Ranking nanobody variants against a phage ABA sandwich domain protein

The target is a phage ABA sandwich domain-containing protein from Burkholderiales: MEDRDFLKLAAKAAGLPLSSEWDSAREGILIGEGAGDLKPWNPLADNGEALQLAVTLRLWLHVEKYGASARRPGDAWLGCEAHKYGGIEAATRRAIVRVAAAIGKEQ

The starting binder is a 123-residue nanobody (VHH): EVQLVESGGGVVQPGGSLRLSCAASGFTDIIILMYWYRQAAGIERELIASIFPGGAADYVDSVKGRFTISRDNSENTMYLQMNSLRAEDTGLYYCASDDSSRETVDGEENLYWGQGTLVTVSS

The predicted pose of the binder on its target:
Amino acid sequence: MEDRDFLKLAAKAAGLPLSSEWDSAREGILIGEGAGDLKPWNPLADNGEALQLAVTLRLWLHVEKYGASARRPGDAWLGCEAHKYGGIEAATRRAIVRVAAAIGKEQ
Amino acid sequence: EVQLVESGGGVVQPGGSLRLSCAASGFTDIIILMYWYRQAAGIERELIASIFPGGAADYVDSVKGRFTISRDNSENTMYLQMNSLRAEDTGLYYCASDDSSRETVDGEENLYWGQGTLVTVSS
Repeated sequence: MEDRDFLKLAAKAAGLPLSSEWDSAREGILIGEGAGDLKPWNPLADNGEALQLAVTLRLWLHVEKYGASARRPGDAWLGCEAHKYGGIEAATRRAIVRVAAAIGKEQ
Repeated sequence: EVQLVESGGGVVQPGGSLRLSCAASGFTDIIILMYWYRQAAGIERELIASIFPGGAADYVDSVKGRFTISRDNSENTMYLQMNSLRAEDTGLYYCASDDSSRETVDGEENLYWGQGTLVTVSS
């Protein structure tokens, strides 16, 4: 599954209004309503967008030097290795997005 | 080839103890999440405990205080110490692990599984 597929499902889970698919120049999907303010959204790359996604979905996080994991209460954890994703911050963003995408797939 | 091999299952009386082991091999990076699941006859497999590389652990309420999960990262081995066993603890106990190289949205589809080891608690 490609990153843009994860991002589309994560946006669905968060109830974000998707206005276009992928914007390669801005490295994200565009969100917004109407002809107004469209903005790029990529919680895989942006800490604030990842944090807000985790808050919106009320995710549980476990972060340590080896990697990060996320889940909804009652679900299994999804873990991401820090070494594979280039650090703990990137692994944390990816764990959040993977859980969000799983939620979006259910809908 | 990734493998998980459980051992230590057996027959015990109520109130007894067992220690399960899970030996992991074939992984190329540290295993972030290791789990114990169990399956009683006619019931769906249930997660009972999980453990992170630093030793933090999570348990379902039905085993909390009775079971202790632990791991030895240098030997890629996970353990489940089961105390105060009850008849409802009877079932197949599976070791499972996550590997993010199999990136899907479904948590259980990302898991590697052992063969299971049988625990029977009978009076």

The site spans the target's strands around His62 to Arg71 and Leu78 to Glu81, the loop residues Tyr66 and Trp77, and a helical surface that includes Phe6, Lys84 and Arg98. At the start, the nanobody's CDR1 and CDR2 lie against the strands and loops, while CDR3 reaches toward the helices. Numbering is sequential along each chain and follows no antibody scheme.

All structures and outcomes here are computed predictions, with no experimental check. Each step is compared with the running best, initially the starting binder.

Step 1. Introducing Thr104 to Ser and Gly107 to Leu into the binder's CDR3 raises its predicted affinity. Gly107 only grazes target Leu78, whereas leucine rests against both Leu78 and Ala102. Position 104 goes from no steady contact to brushing target Arg98, to which the backbone of binder Arg102 now hydrogen bonds. Covering a hydrophobic patch with leucine is a plausible explanation, but neither mutation is tested alone. Both are carried forward.

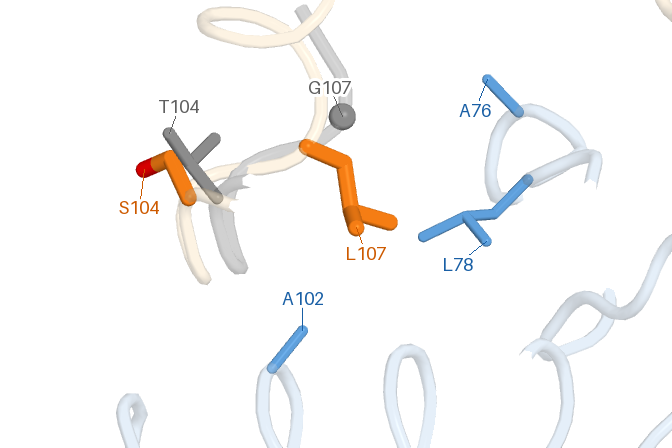
Gly107 to Leu and Thr104 to Ser with target Ala76, Leu78 and Ala102; in close-ups, old side chains are gray, new ones orange and target residues blue. Each close-up shows one of several predicted models, with close polar atoms joined by dashes; the description keeps to bonds found in a majority of the models.

Step 2. In this model, Gly54 to Val in CDR2 together with Leu107 to Gly in CDR3 appears to leave the binder worse at binding. Beforehand, the Gly54 backbone hydrogen bonds to target Glu64, and Leu107 covers target Leu78 and Ala102. The variant cannot be placed reliably, so its contacts are unknown. Valine may strain a turn that suits glycine, and losing the leucine may also matter. Neither mutation is kept.

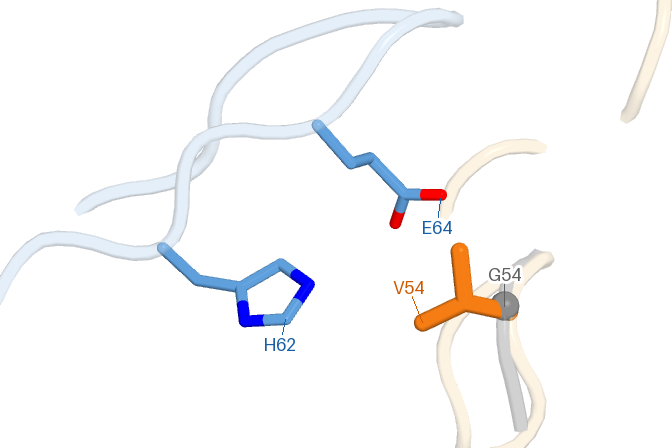
Gly54 to Val, with target His62 and Glu64.

Step 3. In terms of predicted binding, Ser101 to Gln in CDR3 puts the binder on par with the running best. Either side chain only skims target Lys84, so the longer polar group apparently finds nothing useful to reach. Ser101 stays.

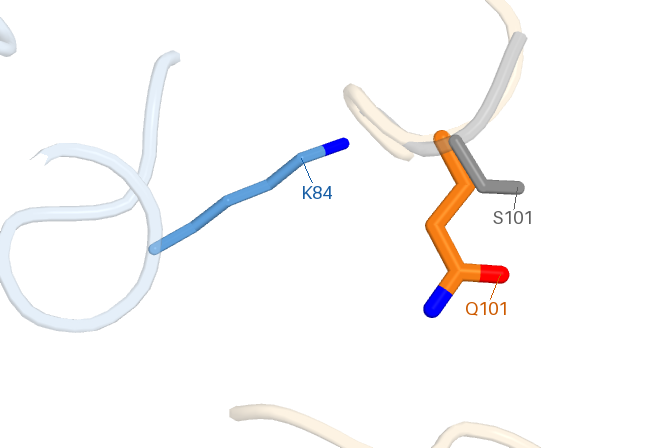
Ser101 to Gln, beside target Lys84.

Step 4. Introducing Ile30 to Phe into CDR1 keeps predicted affinity about where it is. Both residues lean on target Tyr66, and binder Phe52 picks up a contact with target Ser69. An aromatic ring seems to offer the tyrosine no more than a branched aliphatic group does, and Ile30 is retained.

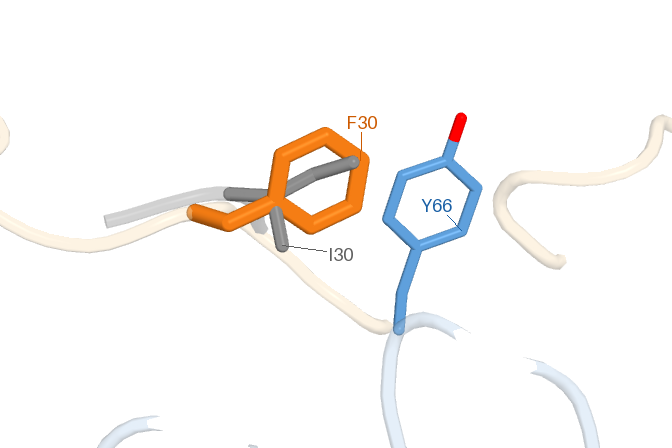
Ile30 to Phe, beside target Tyr66.

Step 5. Glu103 to Asp in CDR3 appears to leave the modelled binder no better or worse at binding. Glutamate contacts target Phe6 and Arg98, hydrogen bonds to Tyr85 and forms a salt bridge with Arg94, but also sits near the like-charged Asp3. The shorter aspartate keeps Phe6 and bonds to the backbone of target Met1, while binder Leu33 and Leu47 slip off target Leu78 and Ala76. The new bond and reduced repulsion may offset the losses. Glu103 stays.

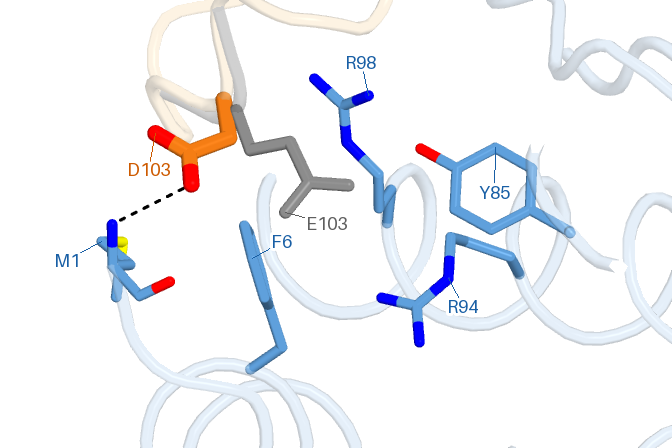
Glu103 to Asp, with target Met1, Phe6, Tyr85, Arg94 and Arg98.

Step 6. For predicted binding, Phe52 to Tyr in CDR2 makes the binder far inferior to the running best. Phenylalanine nestles against target His62 and Trp77, while the tyrosine variant has no dependable modelled position on the target. The only addition is a hydroxyl, which suggests that the ring tip lacks either room or a partner for a polar group. Phe52 is kept.

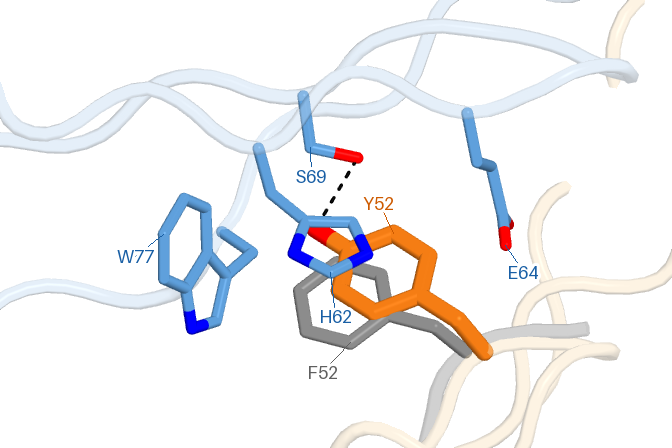
Phe52 to Tyr, with target His62, Glu64, Ser69 and Trp77.

Step 7. Introducing Leu33 to Pro in CDR1 and Asp58 to Asn in CDR2 lowers predicted affinity. Leu33 lies against target Trp77 and Leu78, but proline merely brushes Ser69 and Gly79. Asp58 has a salt bridge to target Arg71 and a hydrogen bond to Trp77, and neutral asparagine hardly engages either. Binder Asp29 and Ile32 also lose target Glu81 and Tyr66, respectively. Lost packing, an altered backbone or the missing charge could each contribute, and the pair is dropped.

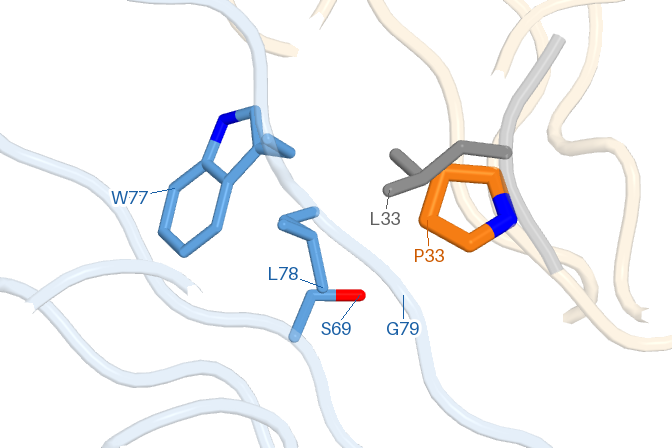
Leu33 to Pro, with target Ser69, Trp77, Leu78 and Gly79.

Step 8. In this model, Phe52 to Val appears to leave the binder worse at binding. Valine keeps target His62 and touches Glu64 but no longer reaches Trp77. Among other shifts, binder Asp58 loses its hydrogen bond to that tryptophan, and binder Pro53 leaves target Tyr66. Together with the tyrosine result, this suggests a spot suited to a large, wholly nonpolar ring. Phe52 stays.

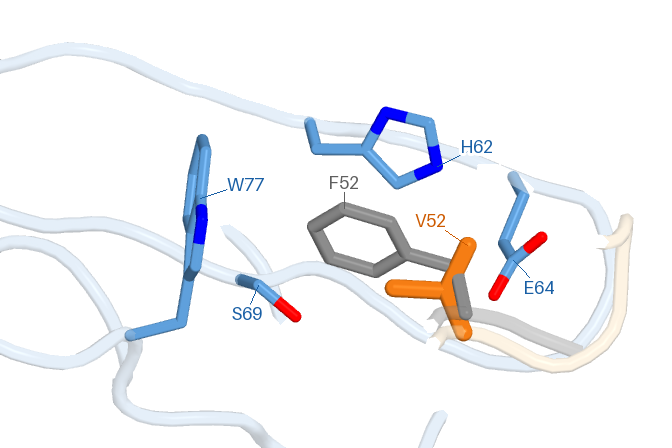
Phe52 to Val, with target His62, Glu64, Ser69 and Trp77.

Step 9. In terms of computed binding, Ile32 to Phe in CDR1 makes the binder superior to the running best. Isoleucine touches target Tyr66, Gly79 and Glu81, and the ring extends that footprint to Glu64, Gly67 and Ala68. Binder Phe52 gains target Ser69, though binder Asp29 loosens from target Glu81 and His83, and binder Leu33 from target Leu78. A flat ring may sit well where small target residues leave the strands exposed. Phe32 is carried forward.

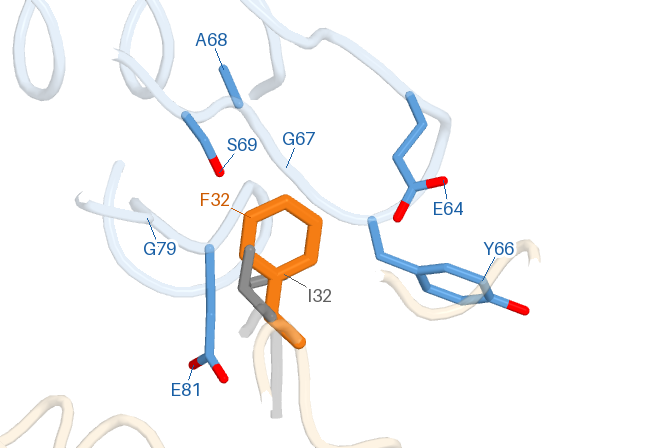
Ile32 to Phe, with target Glu64, Tyr66, Gly67, Ala68, Ser69, Gly79 and Glu81.

Step 10. Introducing Asp29 to Ser and Phe32 to Leu into CDR1 leaves predicted affinity roughly unchanged. Position 29 remains at the fringe, near target His83. Leucine covers most of the ring's footprint, trading target Ala68 for Cys80, so an aromatic group may be unnecessary here, although the paired mutation blurs the comparison. Neither is adopted.

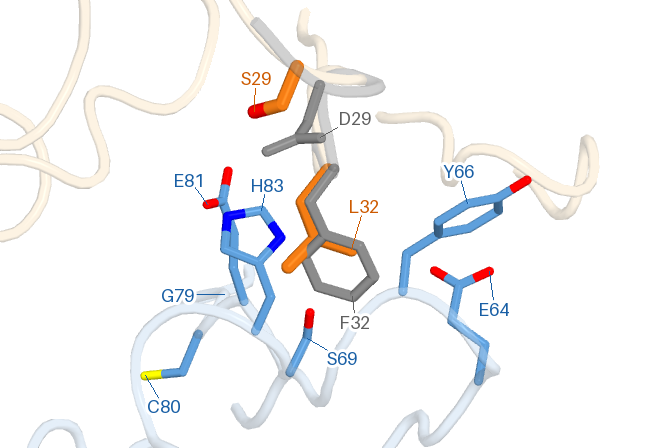
Phe32 to Leu and Asp29 to Ser, with target Glu64, Tyr66, Gly79, Cys80, Glu81 and His83.

Step 11. Asp98 to Gly in CDR3 appears to leave the modelled binder better at binding. Neither residue makes much contact: aspartate grazes target Gly79, and glycine grazes target Glu81. Next door, binder Asp99 settles against Glu81, while binder Ser100 loses its packing with target Lys84. Removing a negative charge near Glu81 or freeing the loop backbone could help, but the contacts do not settle the cause. Gly98 joins the running best.

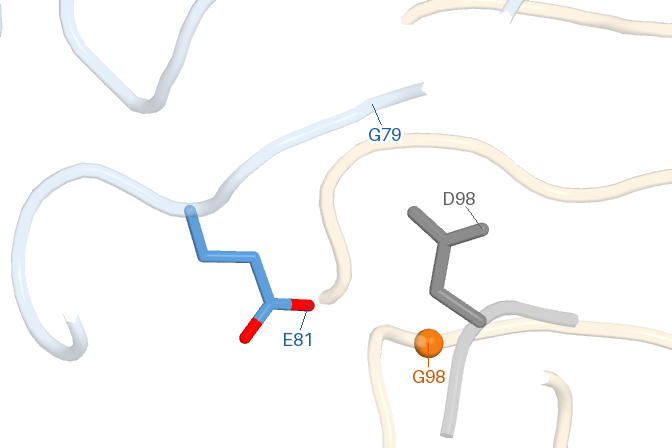
Asp98 to Gly, with target Gly79 and Glu81.

Step 12. For predicted binding, Ser50 to Met in CDR2 makes the binder far inferior to the running best. Serine scarcely meets target Trp77, whereas methionine presses against it. That added contact does not explain the drop. One possibility is crowding, since binder Leu33, Phe52 and Asp58 already surround this tryptophan. Ser50 is retained.

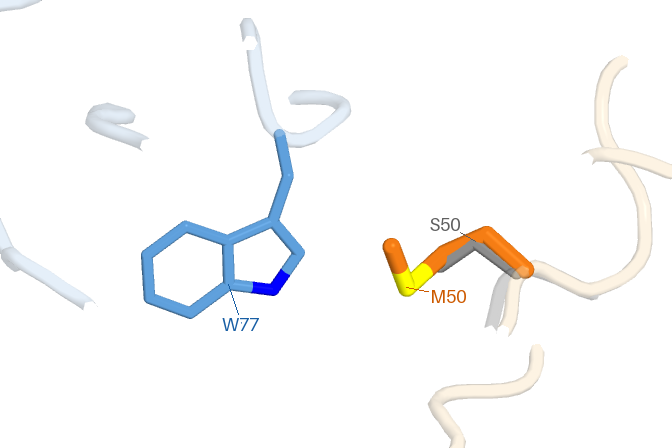
Ser50 to Met, beside target Trp77.

Step 13. Introducing Phe32 to Trp lowers the binder's predicted affinity. The indole keeps the phenyl ring's partners, reaches target His62 and hydrogen bonds to target Ser69, but binder Pro53 comes off target Tyr66. The larger ring may be wedging its neighbours out of place, at a cost the added contacts do not repay. Phe32 stays.

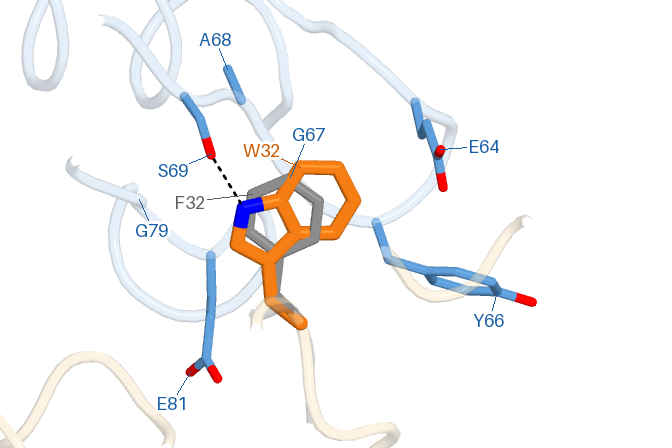
Phe32 to Trp, with target Glu64, Tyr66, Gly67, Ala68, Ser69, Gly79 and Glu81.

Step 14. In this model, Phe32 to Ile appears to leave the binder no better or worse at binding. Isoleucine gives up target Glu64, Gly67 and Ala68, keeps Tyr66, Gly79 and Glu81, and adds Cys80. This reverses step 9 without a matching loss, so the ring's advantage may depend on the background, which now includes binder Gly98, or be less firm than it looked. The running best keeps Phe32.

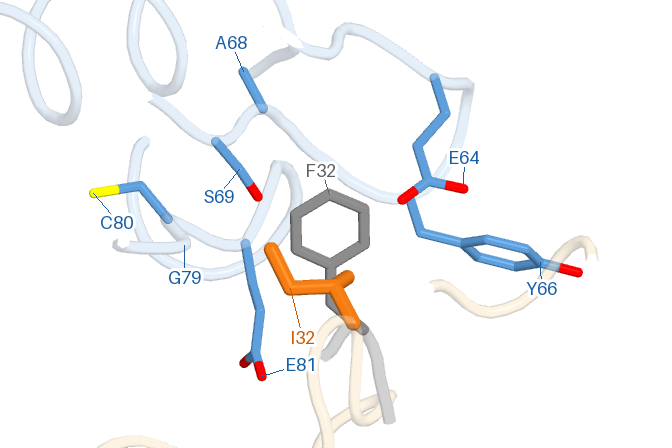
Phe32 to Ile, with target Glu64, Tyr66, Ala68, Ser69, Gly79, Cys80 and Glu81.

Step 15. In terms of predicted binding, Pro53 to Ser in CDR2 makes the binder superior to the running best. Proline simply rests on target Glu64 and Tyr66, while serine hydrogen bonds to Glu64 through both backbone and side chain. This likely suits the carboxylate, since serine supplies an amide NH and a hydroxyl that proline lacks. Binder Asp29 now meets target Tyr66, and binder Phe32 shifts its packing from target Glu81 toward His62 and Ser69. Ser53 is carried forward.

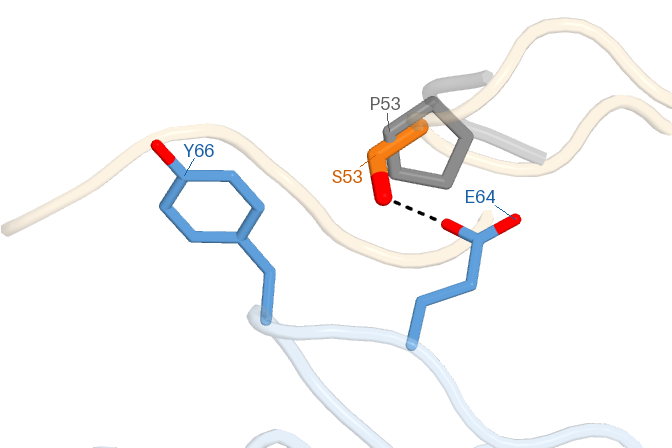
Pro53 to Ser, with target Glu64 and Tyr66.

Step 16. Introducing Phe32 to Lys sharply lowers predicted affinity. Lysine forms a salt bridge with target Glu64 and a hydrogen bond to Ser69, but abandons His62, Tyr66 and Gly79. Binder Asp29 and Phe52 also lose contacts, and binder Glu103 loses its salt bridge to target Lys84. Stripping water from a charged group in this snug spot probably costs more than the new pairing returns. The mutation is dropped.

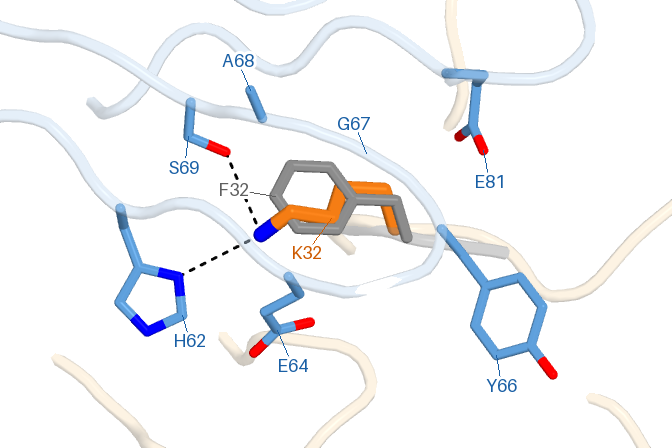
Phe32 to Lys, with target His62, Glu64, Tyr66, Gly67, Ala68, Ser69 and Glu81.

Step 17. Ser100 to Asp in CDR3 appears to leave modelled binding much the same. The serine's backbone hydrogen bonds to target Lys84, whereas aspartate only skirts that lysine despite its opposite charge. Binder Asp99 and Glu103 lose their hold on it too, which suggests that these Lys84 contacts are dispensable. Ser100 stays.

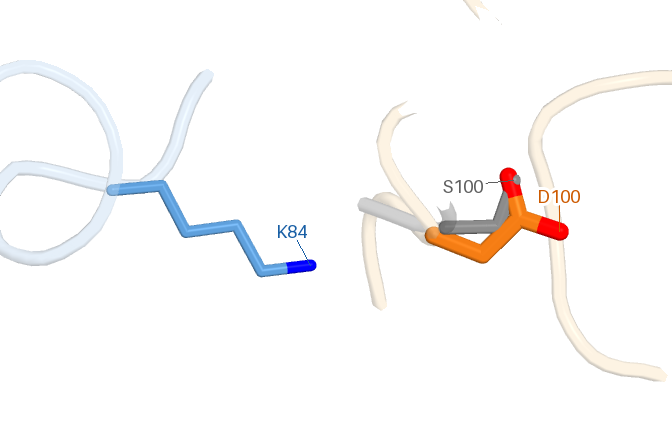
Ser100 to Asp, beside target Lys84.

Step 18. For computed binding, Ser101 to Tyr with Glu103 to Leu in CDR3 makes the binder far inferior to the running best. Position 101 moves from the edge of target Lys84 onto Phe6 and Arg98. Leu103 lies against target Met1, Ala101, Ala102 and Lys105, giving up glutamate's salt bridges to Lys84 and Arg94 and its backbone bond to Met1. Binder Val105 loses target Met1 and Phe6. The new hydrophobic groups seem to rearrange the loop and displace existing contacts, though their effects cannot be separated. Neither is kept.

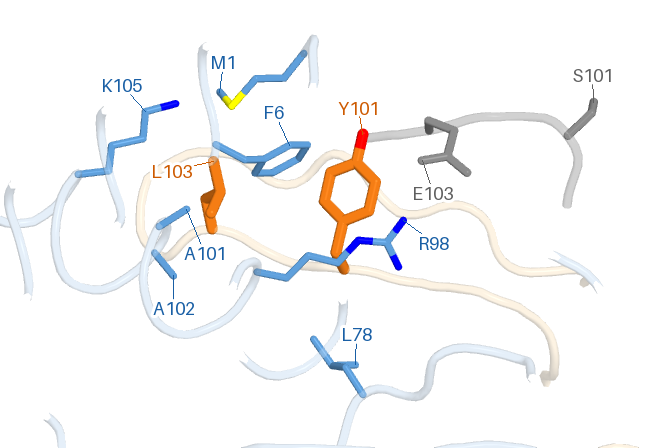
Glu103 to Leu and Ser101 to Tyr, with the old binder laid onto the new pose and target Met1, Phe6, Leu78, Arg98, Ala101, Ala102 and Lys105 drawn.

Step 19. Introducing Phe32 to Ser keeps predicted affinity about level. Serine retains target Tyr66 and Gly67 and the backbone hydrogen bond to Glu81, but loses the rest of the ring's footprint. Binder Thr28 gains target His83, and binder Glu103 loses its salt bridge to target Lys84. That so small a residue suffices suggests that position 32 depends more on avoiding a poor fit than on broad packing. Phe32 stays.

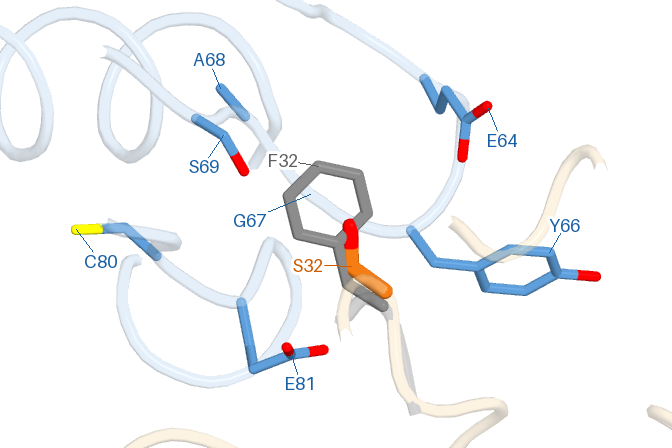
Phe32 to Ser, with target Glu64, Tyr66, Gly67, Ala68, Ser69, Cys80 and Glu81.

The best design in the series is the one from step 15, carrying Ile32 to Phe, Pro53 to Ser, Asp98 to Gly, Thr104 to Ser and Gly107 to Leu. Its predicted binding is far better than the start's, and its interface is modelled with confidence.

Its sequence is: EVQLVESGGGVVQPGGSLRLSCAASGFTDIIFLMYWYRQAAGIERELIASIFSGGAADYVDSVKGRFTISRDNSENTMYLQMNSLRAEDTGLYYCASGDSSRESVDLEENLYWGQGTLVTVSS

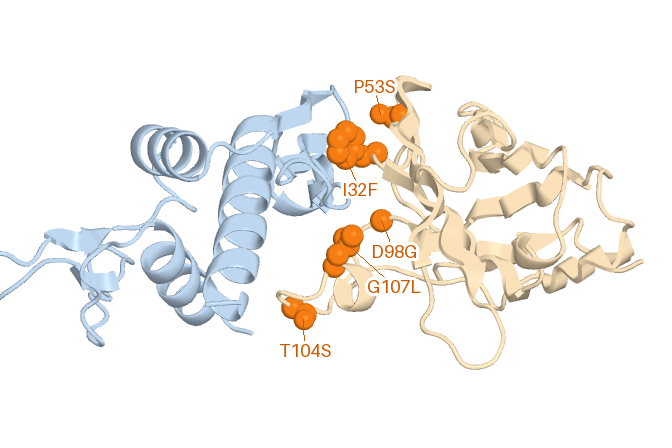
The whole final complex, with the target pale blue, the binder pale orange and the side chains that differ from the start as orange spheres.

On the target's strands and loops, the predictions favor closely fitted nonpolar groups flanked by specific polar partners. Binder Phe52 suits target His62 and Trp77 better than either alternative tried. Around that tryptophan, the binder supplies Leu33 for packing, Tyr35 for a hydrogen bond to the target backbone, a small Ser50, and an acidic Asp58 that also pairs with target Arg71. Target Glu64 is well served by hydrogen bond donors from binder Ser53 and Gly54. Binder position 30 takes Ile or Phe against target Tyr66, and position 32 accepts Phe, Leu, Ile or Ser in the backgrounds tried.

Toward the helices, the favored CDR3 has Gly98, an acidic residue at 103, Val105 against target Phe6 and Ala101, and Leu107 on target Leu78, the last introduced together with binder Ser104. Polar swaps at binder positions 100 and 101 make little difference.

The predictions argue against Tyr or Val at binder position 52, Met at 50, and Trp or Lys at 32. They also disfavor Pro33 with Asn58, Val54 with Gly107, and Tyr101 with Leu103, each judged only as a pair. Several of these variants add contacts and still rank lower, so fit appears to matter more to this target than how much of it a side chain touches.